# Fitting a nanobody to a schistosome dynein light chain

A glutamate juts from a helix of the target, dynein light chain from Schistosomatidae, and meets the starting nanobody where its CDR1 and CDR2 loops come together. A target strand runs beside that helix.

Target sequence: MSFGKAVVKNADMEPVMQEDAVQIAAVAREKYEVDKDIATYIKQHFDRKYGRTWHCIVGKQYGSDVSHEERSFIYFFLGDRAILLYKSG

Starting nanobody: QVQLVESGGGMVQPGGSLRLSCAASGFTFSDYFMSWVRRAPGKGPEWVSTIGRGGILIYYADSVKGRFTISRDNAKNTLYLQMNSLKPEDTALYYCARSPKGSKSIADFDHWGQGTQVTVSS

In silico complex, binder last:
């Protein structure tokens, strides 16, 4: 049974892909403490599995406004971290 | 042969709590998104919550956020709904449903339980 729950705030993404995003984010948080390393891990997984180019931002509190490809955007909280993951370019 | 059996309903006072369970059999439970849906007297079905296969990805209807907690135990093939701070408007028949696409759309749910009654009354 996994610790940590992910609450999706906004998404344009298939539910199974959303699940992959939150699951890999949980793995990343287990492996790394630094937000940049967490973001890199998530981004690289998505680039490898779904093709380039994905971008990921991890932090406690931030604003964002991005343009993204259709069906390739998720913004969610995993514990006390907000995670933005999207494909552009 | 898919079976979903809800339990844990009952009558409670406003502000009370209940924990619903849904026992799943006849399929590989851990391969499916699972949802709770409720039907209040005289109303159509209302989606309540959905949980992903691993129990990490969770969605709630705005009407229950902060009060209800969905969870699952894949080793026991059981879905749960912890309902706190219950209100009279939560009175409904609560169904466990299977969602092969992970959709929040009730039209996409392919199997349903019989439901368990929750009544919130003074």

All structures and outcomes here come from computation, not from experiment. Residues are numbered sequentially along each chain, not by an antibody scheme. Each trial mutates the template, meaning the best design so far, and is compared with it.

## CDR1 and CDR2 around the helix

Trial 1. Does F33Y in CDR1 improve binding, or is it a liability?

Result: It is a predicted liability. The binder's Phe33 rests against the target's Pro15, Val16 and Glu19, whereas the tyrosine variant cannot be placed reliably. The added hydroxyl may lack room or a partner.

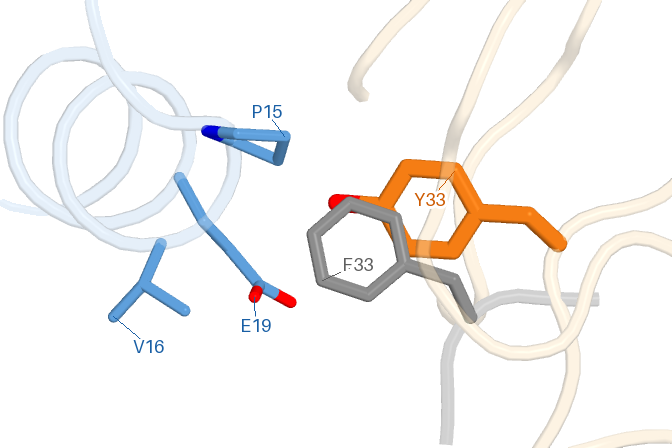
F33Y is shown with the old side chain in gray, the new one in orange, and target Pro15, Val16 and Glu19 in blue. Throughout, dashed lines are the polar contacts of just the one model drawn; the discussion ignores those that don't recur across predictions.

Trial 2. Could G52A in CDR2 boost affinity for the target?

Result: Yes, predicted binding improves, and G52A joins the template. Glycine only grazes target Glu19, while alanine sits against it. The methyl group probably fills a small gap.

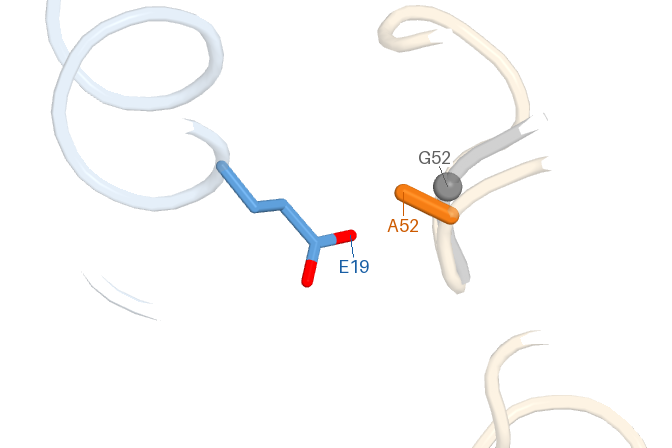
G52A is shown beside target Glu19.

Trial 3. What is your call on A52K, R53Y and I56W together: keep, cut or indifferent?

Result: Cut; predicted binding worsens greatly. In the template, Ala52 touches target Glu19, Arg53 forms a salt bridge with it, and Ile56 lies against target Lys5 and Val22. The variant has no dependable pose. Crowding and a lost salt bridge are both plausible, but no single mutation can be blamed.

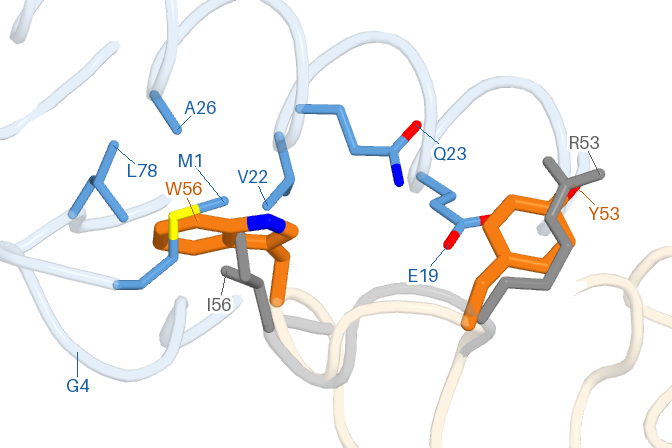
I56W and R53Y are overlaid on the template's pose, near target residues including Glu19, Val22 and Gln23.

Trial 4. Does I58L in CDR2 help binding or hinder it?

Result: Neither; predicted binding is about level, so Ile58 stays. Both isomers lean on target Lys5, and moving the branch point adds no contact in this template.

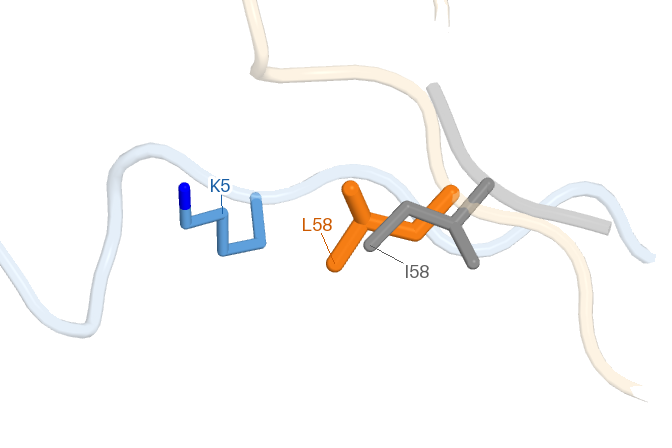
I58L is shown next to target Lys5.

Trial 5. Could F33S strengthen binding?

Result: No, it is predicted to weaken binding sharply. No trustworthy pose emerges, and serine is probably too small and polar to replace the ring's cover over target Pro15, Val16 and Glu19. Since tyrosine also loses, the site seems to prefer bulk without a polar tip.

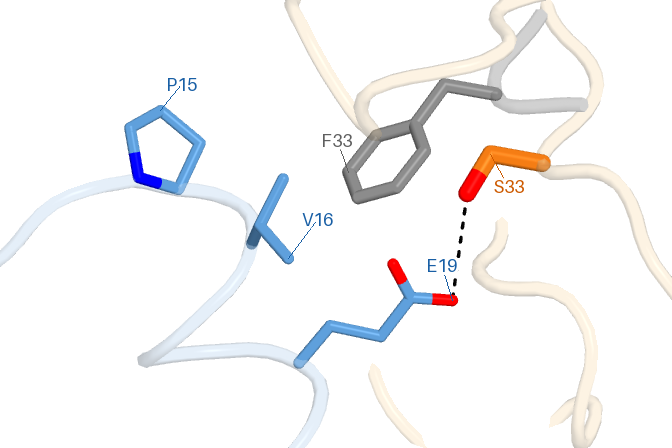
F33S is shown with target Pro15, Val16 and Glu19.

Trial 6. Would you keep L57N in CDR2, cut it, or be indifferent?

Result: Cut; modelled binding is far worse. The binder's Leu57 nestles against target Gln18, Glu19 and Val22, and with asparagine the placement becomes uncertain. The two side chains are similar in size, which suggests a cost for burying a polar amide.

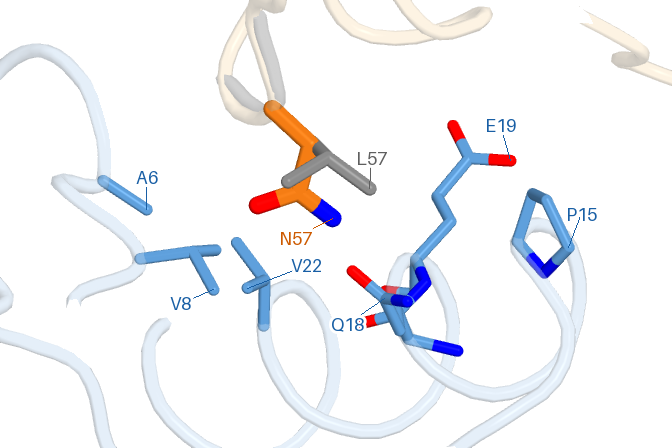
L57N is overlaid on the template's pose, among target residues including Gln18, Glu19 and Val22.

Trial 7. Is I56L in CDR2 an asset or a liability?

Result: An asset; predicted binding improves, and I56L joins G52A in the template. Leucine keeps the backbone hydrogen bond to target Ala6 and the contact with Val22, but gives up Lys5. These contacts do not explain the gain.

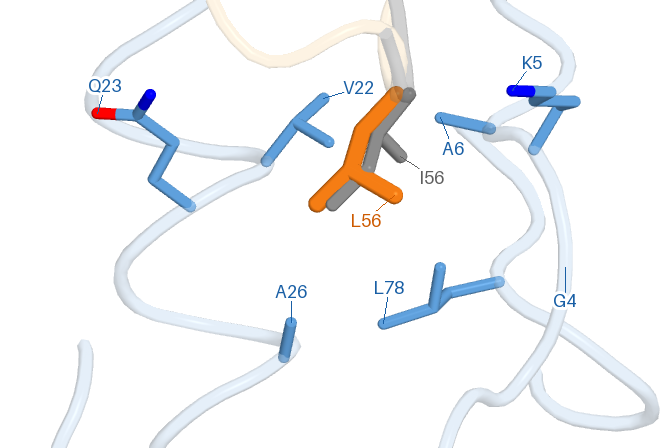
I56L is shown with target residues including Lys5, Ala6 and Val22.

Trial 8. Could R53Y on its own raise affinity?

Result: No, computed affinity falls steeply. The binder's Arg53 holds target Glu19 through a salt bridge, a backbone hydrogen bond and close packing, while the variant finds no convincing pose. Losing the positive charge is the likely cause.

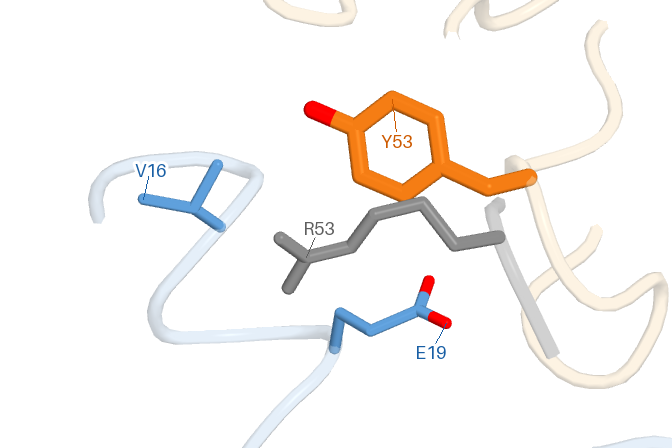
R53Y is shown with target Val16 and Glu19.

## CDR2, the strand edge and CDR3

Trial 9. How would you call I58L combined with K104H and A107F in CDR3: keep, cut or indifferent?

Result: Keep; predicted binding improves greatly, and all three enter the template. The pose shifts. Where Ile58 touched only target Lys5, Leu58 also reaches Val7 and forms backbone hydrogen bonds with Ala6 and Val8, much as neighboring strands pair in a sheet. Lys104 had no stable contact, but His104 rests on target Glu14, hydrogen bonds to it, and makes a backbone hydrogen bond with target Arg71. Binder position 107 makes no lasting contact before or after.

Elsewhere, binder Leu57 and Tyr59 gain contact with target Val8, while some contacts with the helix at Val16 and Glu19 disappear. I58L alone was neutral in an earlier template, so the credit belongs to the combination.

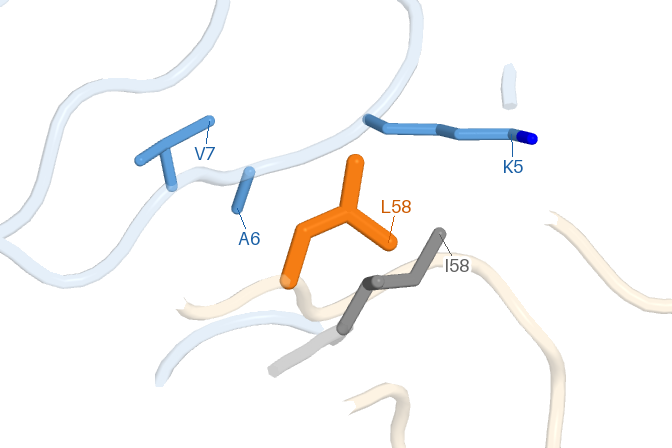
I58L is shown along target Lys5, Ala6 and Val7.

Trial 10. Do L56D, H104Y and I106Y together improve binding, or are they a liability?

Result: They are a large predicted liability. In the template, Leu56 bonds through its backbone to target Ala6, His104 engages target Glu14 and Arg71, and Ile106 touches target Pro15. The variant cannot be positioned with confidence. A new charge by the strand or bulkier rings in CDR3 could be responsible.

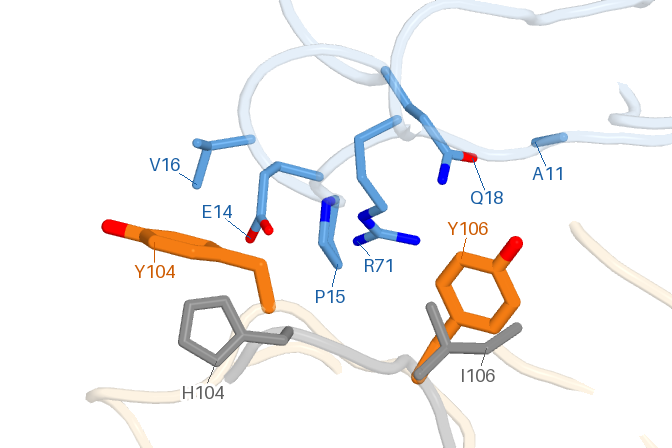
H104Y and I106Y are overlaid on the template's pose, near target residues including Glu14, Pro15 and Arg71.

Trial 11. Could R53Y boost binding now that the pose has shifted?

Result: No, predicted binding again drops sharply. Tyrosine lies against target Glu19 but makes neither the salt bridge nor the backbone hydrogen bond, and binder Phe33 and Ala52 also lose touch with that glutamate. Packing is apparently no substitute for the charge pair.

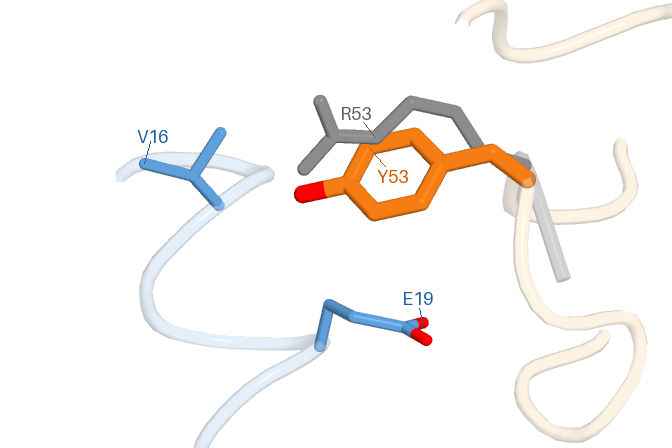
R53Y is shown beside target Val16 and Glu19.

Trial 12. Is Y59I in CDR2 one to keep, cut or shrug at?

Result: Cut; expected binding worsens. Isoleucine still meets target Val8 but loses tyrosine's packing and hydrogen bond with Gln18, probably because it is shorter and has no hydroxyl.

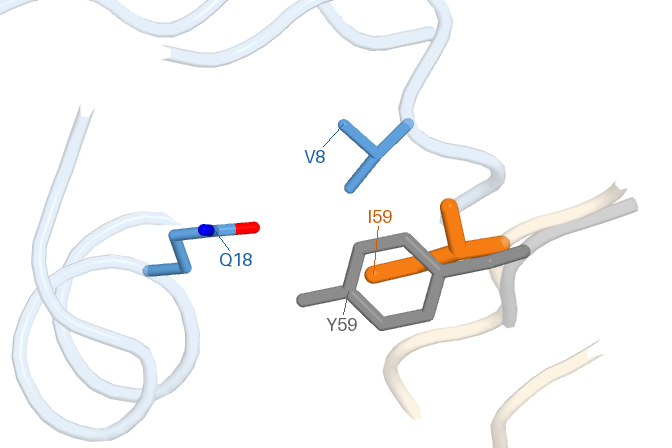
Y59I is shown with target Val8 and Gln18.

Trial 13. Does L58F help or hurt?

Result: It hurts predicted binding. The backbone bonds to target Ala6 and Val8 survive, as does the Lys5 contact, but packing against Val7 is lost. A flat ring seems to fit this strand less well than leucine.

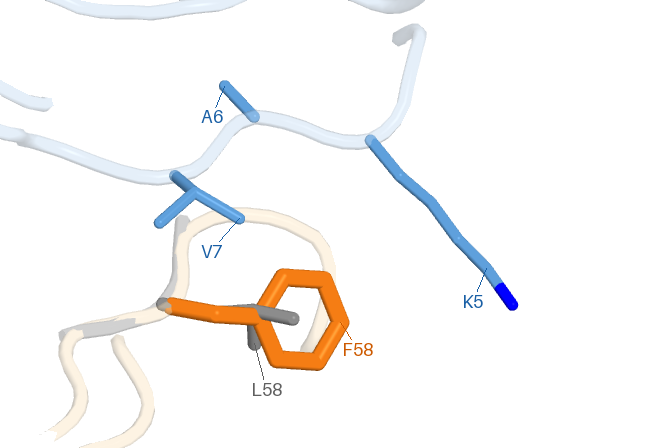
L58F is shown along target Lys5, Ala6 and Val7.

Trial 14. Could L56I, S99N and H104K together increase affinity?

Result: No, modelled affinity is much lower. Ile56 adds contacts with target Lys5 and Val22, but Lys104 loses histidine's hold on target Glu14 and Arg71. Binder position 99, in CDR3, has no stable contact either way. Earlier helix contacts return, while Leu58 loses its packing with target Val7 and its bond to Val8. Leu58's fuller pairing may therefore depend on Leu56, His104 or both, though S99N could also matter.

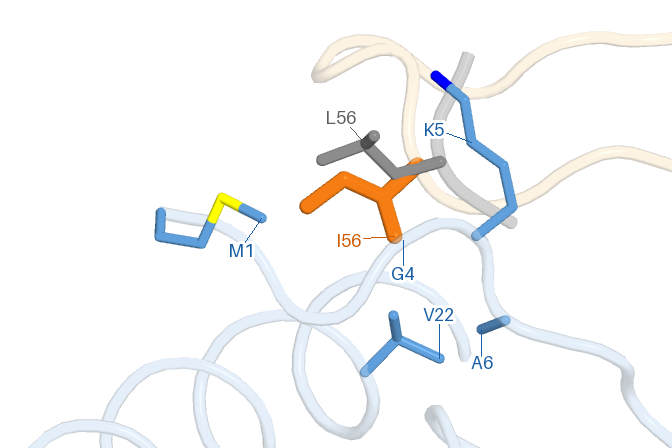
L56I is shown with target residues including Lys5, Ala6 and Val22.

## CDR3 at the start of the helix

Trial 15. What is your call on S105M: keep, cut or indifferent?

Result: Cut; predicted binding worsens. Serine and methionine both merely brush target Pro15, so the contacts leave the loss unexplained.

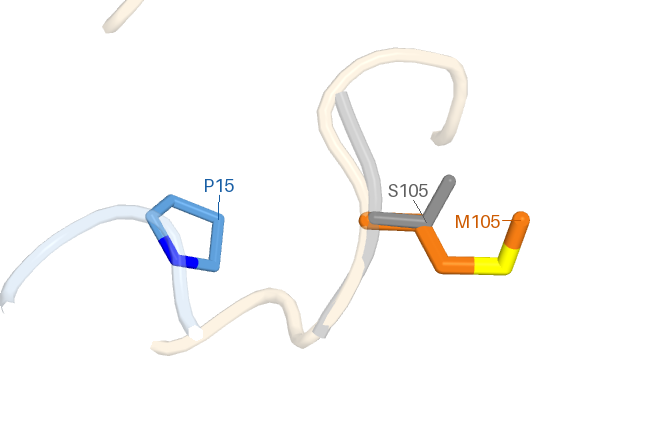
S105M is shown near target Pro15.

Trial 16. Does S103Y improve binding, or is it a liability?

Result: It is a large predicted liability. Serine hardly reaches target Glu14 and Pro15, whereas tyrosine presses against both and hydrogen bonds to Glu14. The added contacts do not account for the loss, though the ring might strain the loop.

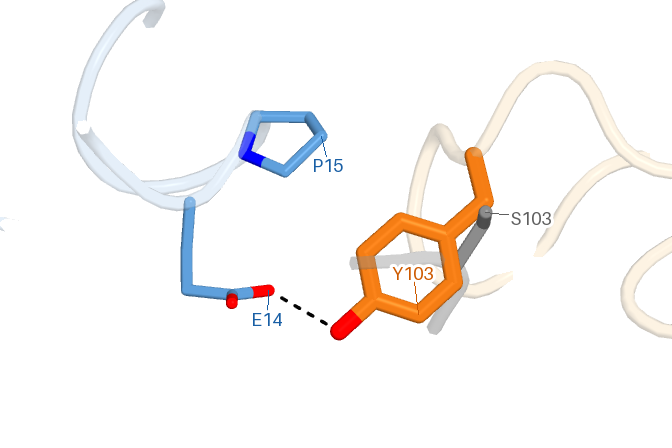
S103Y is shown with target Glu14 and Pro15.

## The whole interface

The best design comes from trial 9 and carries G52A, I56L, I58L, K104H and A107F. It is predicted to bind far better than the starting nanobody, and its interface is modelled with confidence.

Best sequence: QVQLVESGGGMVQPGGSLRLSCAASGFTFSDYFMSWVRRAPGKGPEWVSTIARGGLLLYYADSVKGRFTISRDNAKNTLYLQMNSLKPEDTALYYCARSPKGSHSIFDFDHWGQGTQVTVSS

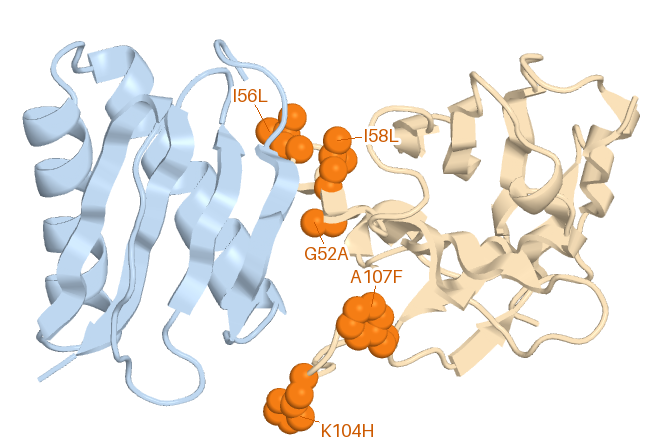
The whole complex is shown with the target in pale blue, the binder in pale orange, and the mutated side chains as orange spheres.

On the target's helix, the predictions favor surrounding Glu19 with a nonpolar ring at binder position 33, a small alanine at 52, a positive arginine at 53 and a hydrophobic leucine at 57. Along the target's strand, they favor leucines at 56 and 58, whose backbones pair with Ala6 and, for 58, Val8, plus a tyrosine at 59 that reaches target Gln18. In CDR3, the favored combination sets His104 against target Glu14 and Arg71, with Ile106 on Pro15.

The predictions argue against polar replacements at binder positions 33 and 57, trading away the charge at 53, a ring at 58, a shorter side chain at 59, and bulk in place of the serines at 103 and 105. They reward preserving the salt bridge and the strand pairing more than simply adding contacts.